Substitutions in a minibinder against a CGNR zinc finger protein

The starting design is a 93-residue minibinder that rests two helices against a zinc finger CGNR domain-containing protein from Phyllobacterium.

Target sequence: MPFIFLGNALWLDFVNTQIIDGEFIDLIGKDGAFLQWAKTADLQDDAADAATFNAALTEAQAFRAQLRAAADGLAAGTALNPAFITDINRRMAEHPVATVLETSGNGWVTSAKPVTSGPQSVLAEIASDFARFVTDEATNVRHCSNERCCIVFYDTSKNHTRRWCSMETCGNRAKAAGRRARIAR

Starting binder: MSELEKEVKEAREFILNALKFYLKWLEENIDDEEKVEDIANEFRIYVNWARRILKVVAEKVKNDPKAKKIFEEALKEILELKEKIEKILEEKL

In silico complex, binder last:
């Protein structure tokens, strides 16, 4: 099963590494999968050691569970856990992100890059994305409207009209099910 | 066919079916500017996901000439359809 990048924010894409497809599936739970996710998310280069990422897996899964709880709370309009905010700040302080000047096509851009590499830096980049997100964007976190789907996403549609993680799949299944239910009446 | 060749073909169908959906959705709503903007927003999110899927497949096939050829043909089909949708969006937005 491929990694899912439908969250429209890095921290939500990390939350969506645990899904339901008939049963709970952990897309980063197999040997080497956390590193592969980090590479696929453009957070780690090819030089990284899979054993180091495997050793960090339990911590990554615990952090993901905390981020999912935060996503659920934001979608419901409830306050964030202060202990989690302390952990977010600790992760960012221990593995800081620096502004880097780099080329982009014919010009220059600044970007934020971790000072160090490895699984702790990946988790800190995710923490930094969460911190940036919650200052301005918290009211637009939504669950997919398909009751059998656990995907959470940041709704950037102009009128807050995104109901499904993907119209092509979850949207169409919901519309087809509603049509069949009306016909069966 | 090999397991890797099957994986390439599955990724191809997955992405092409979604792109065909976005094209049809766009064509059905071409005169509704707000819906066109919503379609464009979801399409861009999907394209980012498709790019990441293709990156994983490209890495897996790099040392398998048969699977790599199938992947390159799939990539050409995917890019052609993506570009068709993008052209329509550029003309409407």
């Amino acid at each position: 099963m491929p990694f899912i990048f439908l969250g429209n924010a890095l921290w939500l894409d990390f939350v969506n590494t645990q899904i339901i497809d008939g049963e709970f599936i952990d897309l980063i739970g197999k040997d080497g999968a956390f590193l592969q996710w980090a590479k696929t998310a453009d957070l780690q280069d090819d030089a990284a050691d899979a054993a180091t990422f495997n050793a960090a897996l339990t911590e990554a899964q615990a952090f993901r569970a905390q981020l999912r709880a935060a996503a659920d709370g934001l979608a419901a309009g409830t306050a964030l856990n202060p202990a989690f905010i302390t952990d977010i700040n600790r992760r960012m302080a221990e593995h800081p992100v620096a502004t880097v000047l780099e080329t982009s096509g014919n010009g220059w851009v600044t970007s934020a890059k971790p000072v160090t590499s490895g699984p702790q830096s990946v988790l800190a980049e995710i923490a930094s994305d969460f911190a940036r997100f919650v200052t301005d964007e918290a009211t637009n976190v939504r669950h997919c409207s398909n009751e059998r789907c656990c995907i959470v996403f940041y709704d950037t549609s102009k009128n807050h009209t995104r109901r499904w993680c993907s119209m092509e799949t979850c949207g169409n299944r919901a519309k087809a099910a509603g049509r069949r239910a009306r016909i069966a009446r | 066919m090999s397991e890797l060749e099957k994986e390439v073909k599955e990724a191809r169908e997955f992405i092409l079916n979604a792109l065909k959906f976005y094209l049809k959705w766009l064509e059905e709503n071409i005169d509704d500017e707000e819906k066109v903007e919503d379609i464009a927003n979801e399409f861009r999110i999907y394209v980012n996901w498709a790019r990441r899927i293709l990156k994983v497949v490209a890495e897996k096939v790099k040392n398998d000439p048969k699977a790599k050829k199938i992947f390159e043909e799939a990539l050409k089909e995917i890019l052609e359809l993506k570009e068709k949708i993008e052209k329509i969006l550029e003309e409407k937005l």

Helix 2 makes most of the contacts, reaching the target's F3–N8 loop, its K39–D42 stretch and its T156–T161 loop. Helix 1 leans on target M167 and E168. All structures and effects here are computed rather than measured, with each outcome drawn from a comparison of predicted interfaces. Each mutant is built on and judged against the baseline, meaning the best design so far.

The first mutant is E42→S in helix 2, where the binder's glutamate hydrogen-bonds to the backbone of target M167. With serine in place, the target is predicted to be engaged less well than by the baseline. The mutant has no reliable pose, but serine may simply be too short to reach that backbone.

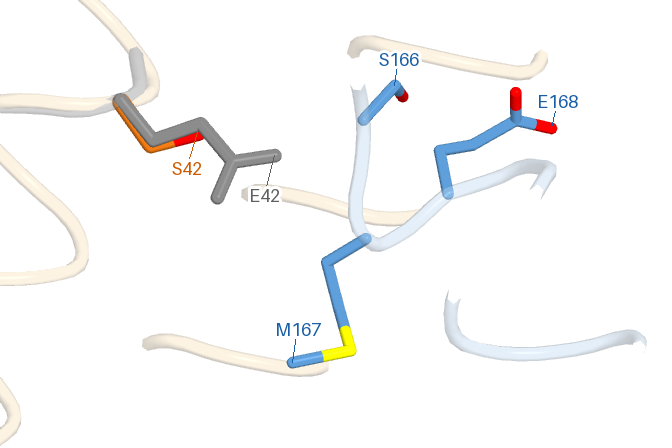
E42→S overlaid on the earlier design's pose, with the old side chain gray, the new one orange, and target S166, M167 and E168 blue. The close-ups each come from a single predicted structure, whose polar contacts are dashed; a bond that most other predictions lack is treated as absent in the text.

K55→R changes a helix 2 lysine that hydrogen-bonds to the backbone of target K39 and forms a salt bridge with target D42. Predicted binding deteriorates. The binder's placement becomes uncertain, though the result suggests that positive charge alone is not enough here.

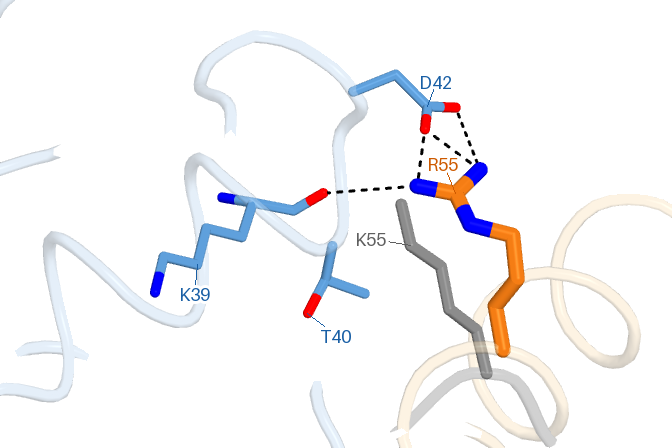
K55→R beside target K39, T40 and D42.

F21→N replaces a helix 1 ring lying against target M167 and E168. The computed verdict is roughly neutral for binding, and the baseline keeps F21. The ring may be dispensable, but without a trustworthy pose for the mutant that reading is tentative.

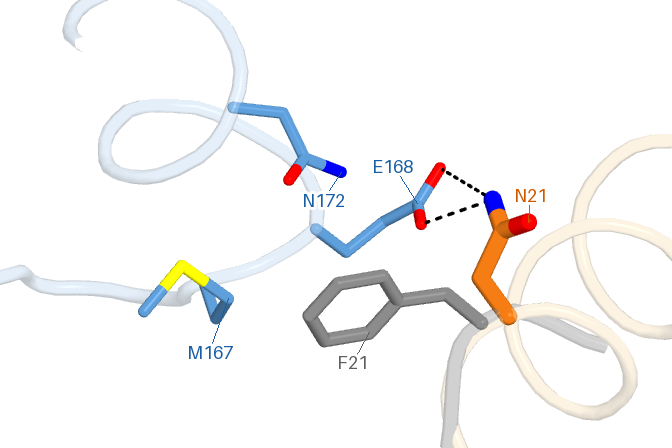
F21→N beside target M167, E168 and N172.

K55→N puts a short, neutral amide in place of the lysine that reaches target K39 and D42. The model suggests that this leaves affinity lower than before. No dependable pose emerges. Since arginine also loses ground, the site probably suits lysine's particular combination of reach, shape and charge.

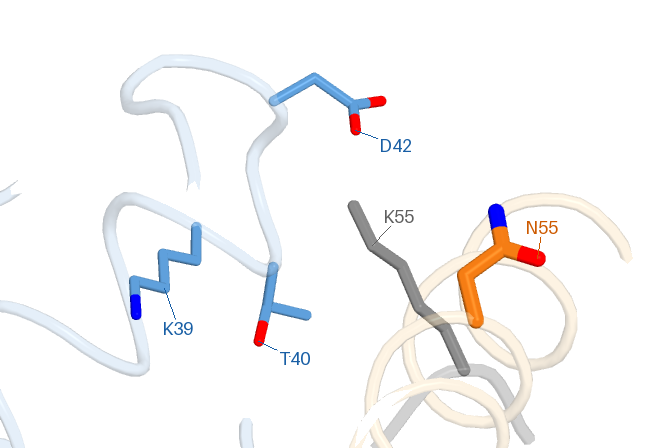
K55→N beside target K39, T40 and D42.

W49→H alters a helix 2 tryptophan that covers target I4, F5 and L6 and hydrogen-bonds to the backbone of F3. This mutant is predicted to bind far better and becomes the baseline. Histidine keeps the same packing partners but bonds to the backbone of F5 instead. Nearby, binder R52 gains a hydrogen bond to the backbone of target A41 and stops packing against T40. The smaller ring plausibly brings a polar nitrogen to a better spot along the loop.

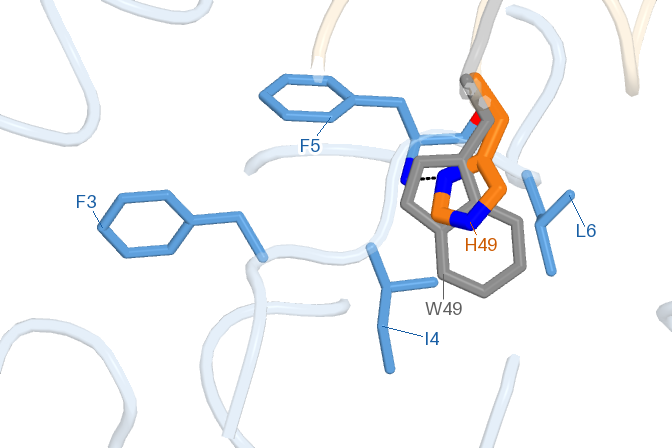
W49→H beside target F3, I4, F5 and L6.

N41→D adds a charge to a helix 2 residue that touches and hydrogen-bonds to target T156. The result is likely a better binder than the baseline, by the prediction, and it is carried forward. Aspartate retains those contacts and adds a hydrogen bond to the backbone of target S157, probably because a carboxylate is a strong acceptor for a backbone NH.

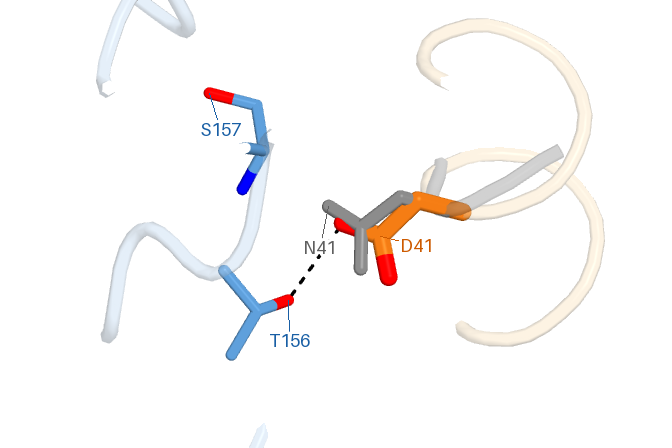
N41→D beside target T156 and S157.

E42→D shortens the binder acid that bonds to the backbone of target M167. With aspartate in place, the target is predicted to be engaged about as well as by the baseline, so E42 stays. The aspartate keeps the M167 bond, sits against target R162 and S166, and forms a salt bridge with the former and a hydrogen bond with the latter. Binder Y22 picks up target S166 and E168, and binder D41 pairs with R162. These extra contacts bring no clear gain, but set beside serine, the result suggests that the carboxylate is what matters.

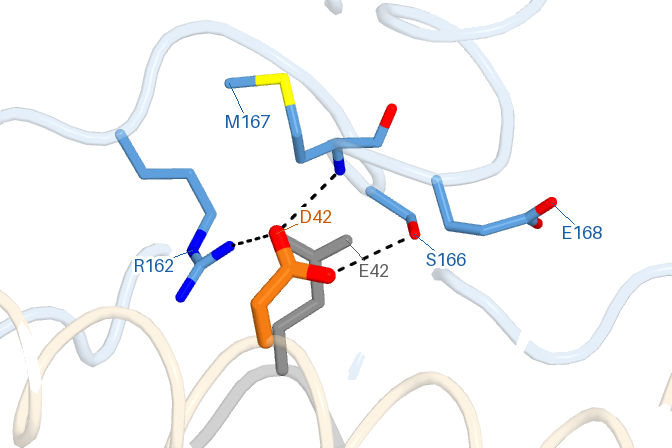
E42→D beside target R162, S166, M167 and E168.

R52→Y replaces a helix 2 arginine that lies against target F5 and A41, hydrogen-bonds to the backbone of T40 and forms a salt bridge with target D42. Modelled binding weakens. Tyrosine rests on F5, T40 and A41 but makes neither polar link. New hydrogen bonds from binder E34 to target N159 and from binder K55 to the T40 backbone apparently fail to compensate.

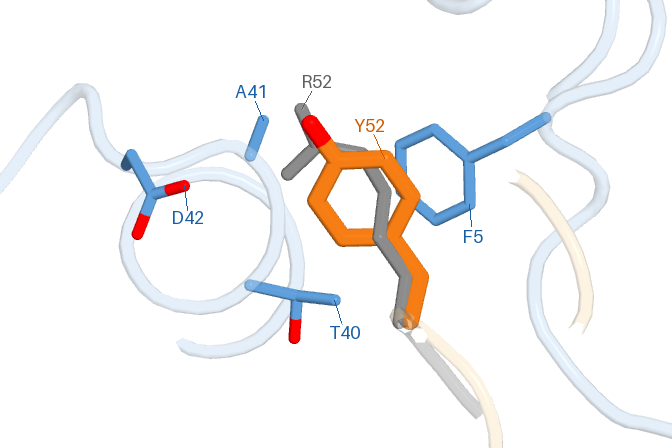
R52→Y beside target F5, T40, A41 and D42.

H49→L puts an aliphatic side chain where histidine contacts target I4, F5 and L6 and bonds to the F5 backbone. The computed verdict is strongly destabilizing for binding. The mutant cannot be placed with confidence, but leucine has neither a flat ring nor a hydrogen-bonding group, and both may count.

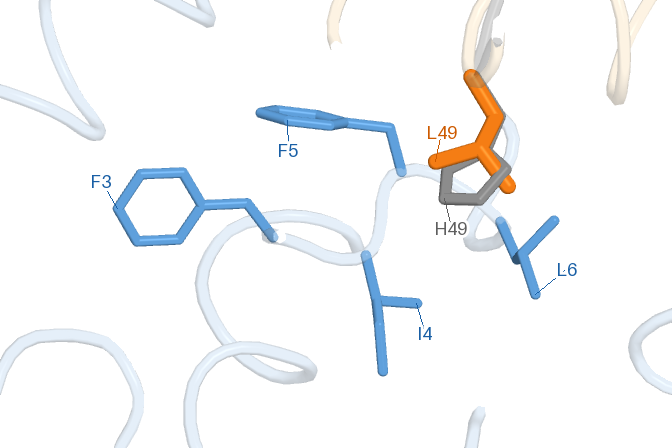
H49→L beside target F3, I4, F5 and L6.

D41→S trims the binder aspartate that holds target T156 and the backbone of S157. The model puts affinity lower than before. Serine still hydrogen-bonds to T156 but loses the packing and the S157 bond, which supports the idea that reaching S157 is aspartate's advantage.

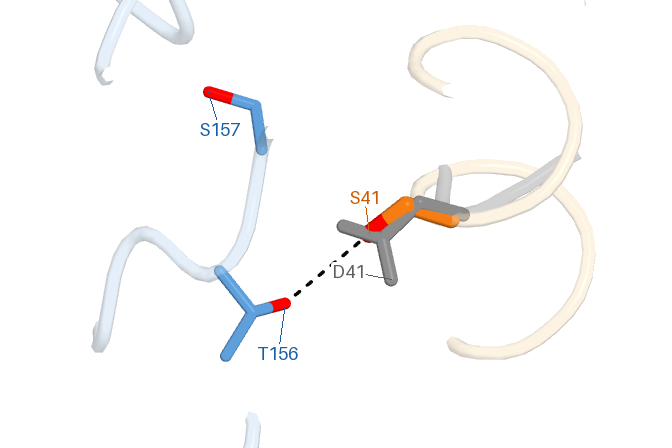
D41→S beside target T156 and S157.

I45→M changes a helix 2 isoleucine nestled against target L6 and N8. This mutant is predicted to bind far worse. Methionine touches the same residues, so the contacts do not explain the drop. One possibility is that a compact, branched side chain fits here better than a long, flexible one.

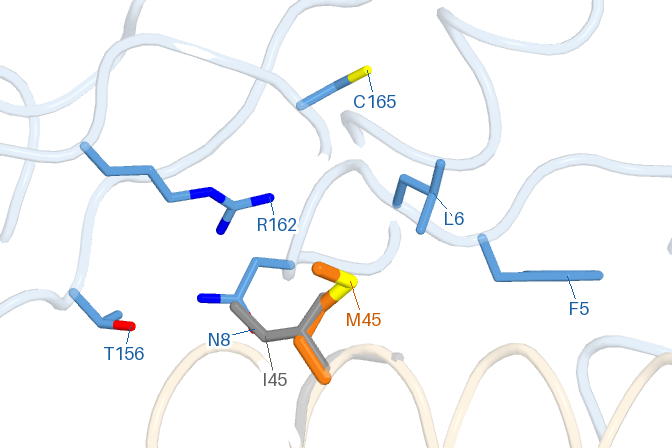
I45→M among target F5, L6, N8, T156, R162 and C165.

H49→F exchanges one ring for another at the position that meets target I4, F5 and L6 and bonds to the F5 backbone. The mutant is expected to be a poorer binder than the baseline. Phenylalanine preserves the packing but cannot make the hydrogen bond. Taken with tryptophan and leucine, this suggests that a ring helps, and that one able to bond to the F5 backbone helps most.

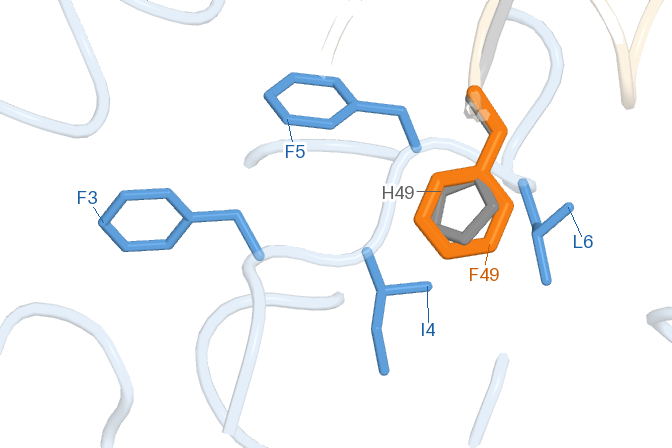
H49→F beside target F3, I4, F5 and L6.

R51→Y replaces a helix 2 arginine that forms a salt bridge with target D42 in the starting design but only grazes it in the baseline. With tyrosine in place, the target is predicted to be engaged better, and this becomes the baseline. Tyrosine also just brushes target D42, while binder R52 regains its packing against T40. The benefit may be indirect, as tyrosine's own contacts do not account for it.

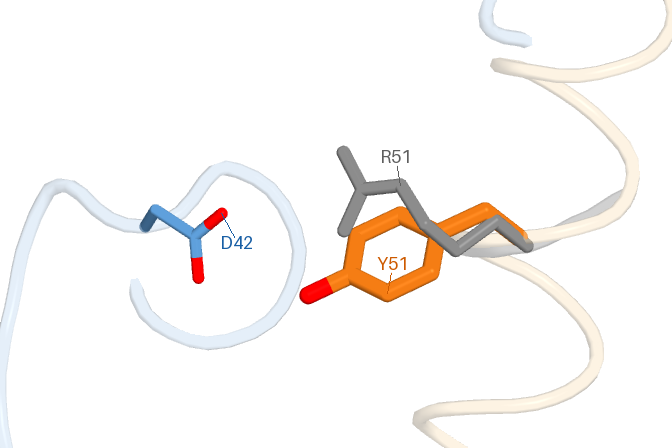
R51→Y beside target D42.

N48→I makes a hydrophobic residue of a helix 2 asparagine that has only glancing contact with target F5. Predicted binding deteriorates sharply. Isoleucine finds no consistent partner on the target, and so small a change in contacts leaves the size of the loss unexplained.

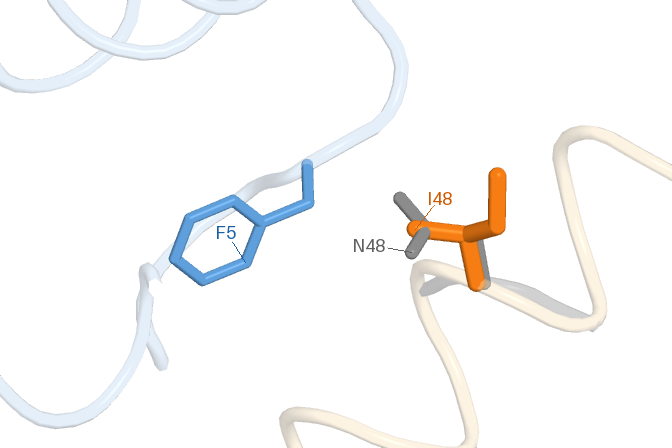
N48→I beside target F5.

W25→Q swaps a helix 1 tryptophan resting on target M167 for a smaller, polar residue. The computed verdict is destabilizing for binding. Glutamine makes no lasting contact with the target, so the likely cost is the loss of a broad nonpolar face against the methionine.

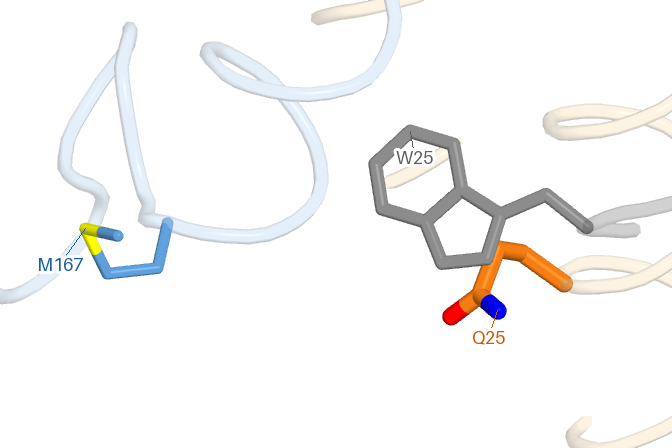
W25→Q beside target M167.

The best design overall is N41→D/W49→H/R51→Y. It has a confidently modelled interface and is predicted to bind far better than the start.

Final binder: MSELEKEVKEAREFILNALKFYLKWLEENIDDEEKVEDIADEFRIYVNHAYRILKVVAEKVKNDPKAKKIFEEALKEILELKEKIEKILEEKL

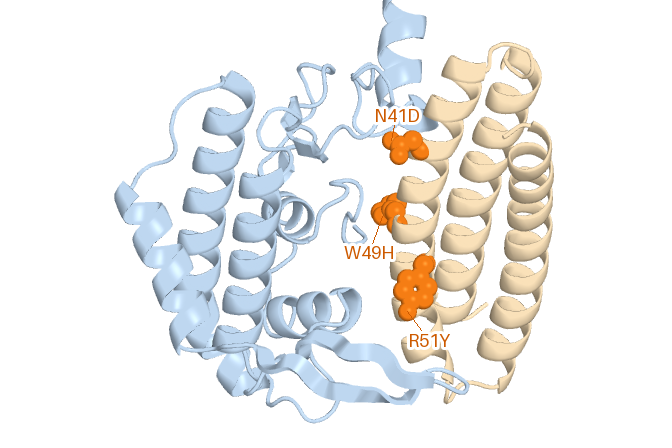
The whole final complex, with the target pale blue, the binder pale orange and the side chains of N41→D/W49→H/R51→Y as orange spheres.

For this target, the predictions favor a helix 2 that combines close packing with hydrogen bonds to the target's backbone. Against the target's F3–N8 loop, that means histidine at binder position 49 and isoleucine at 45. Against the target's K39–D42 stretch, it means arginine at 52 and lysine at 55, each offering a backbone bond and a salt bridge, while position 51 does better with tyrosine than arginine. Acids are favored at binder positions 41 and 42: aspartate at 41 for target T156 and S157, and either glutamate or aspartate at 42 for the M167 backbone. On helix 1, tryptophan at 25 is worth keeping over target M167, whereas position 21 may be more tolerant.

The predictions argue against shrinking either acid to serine, putting a purely nonpolar residue at 49, or removing the charge at 52 or 55. They also warn against seemingly mild swaps such as I45→M and K55→R, and against N48→I, even though that asparagine hardly meets the target.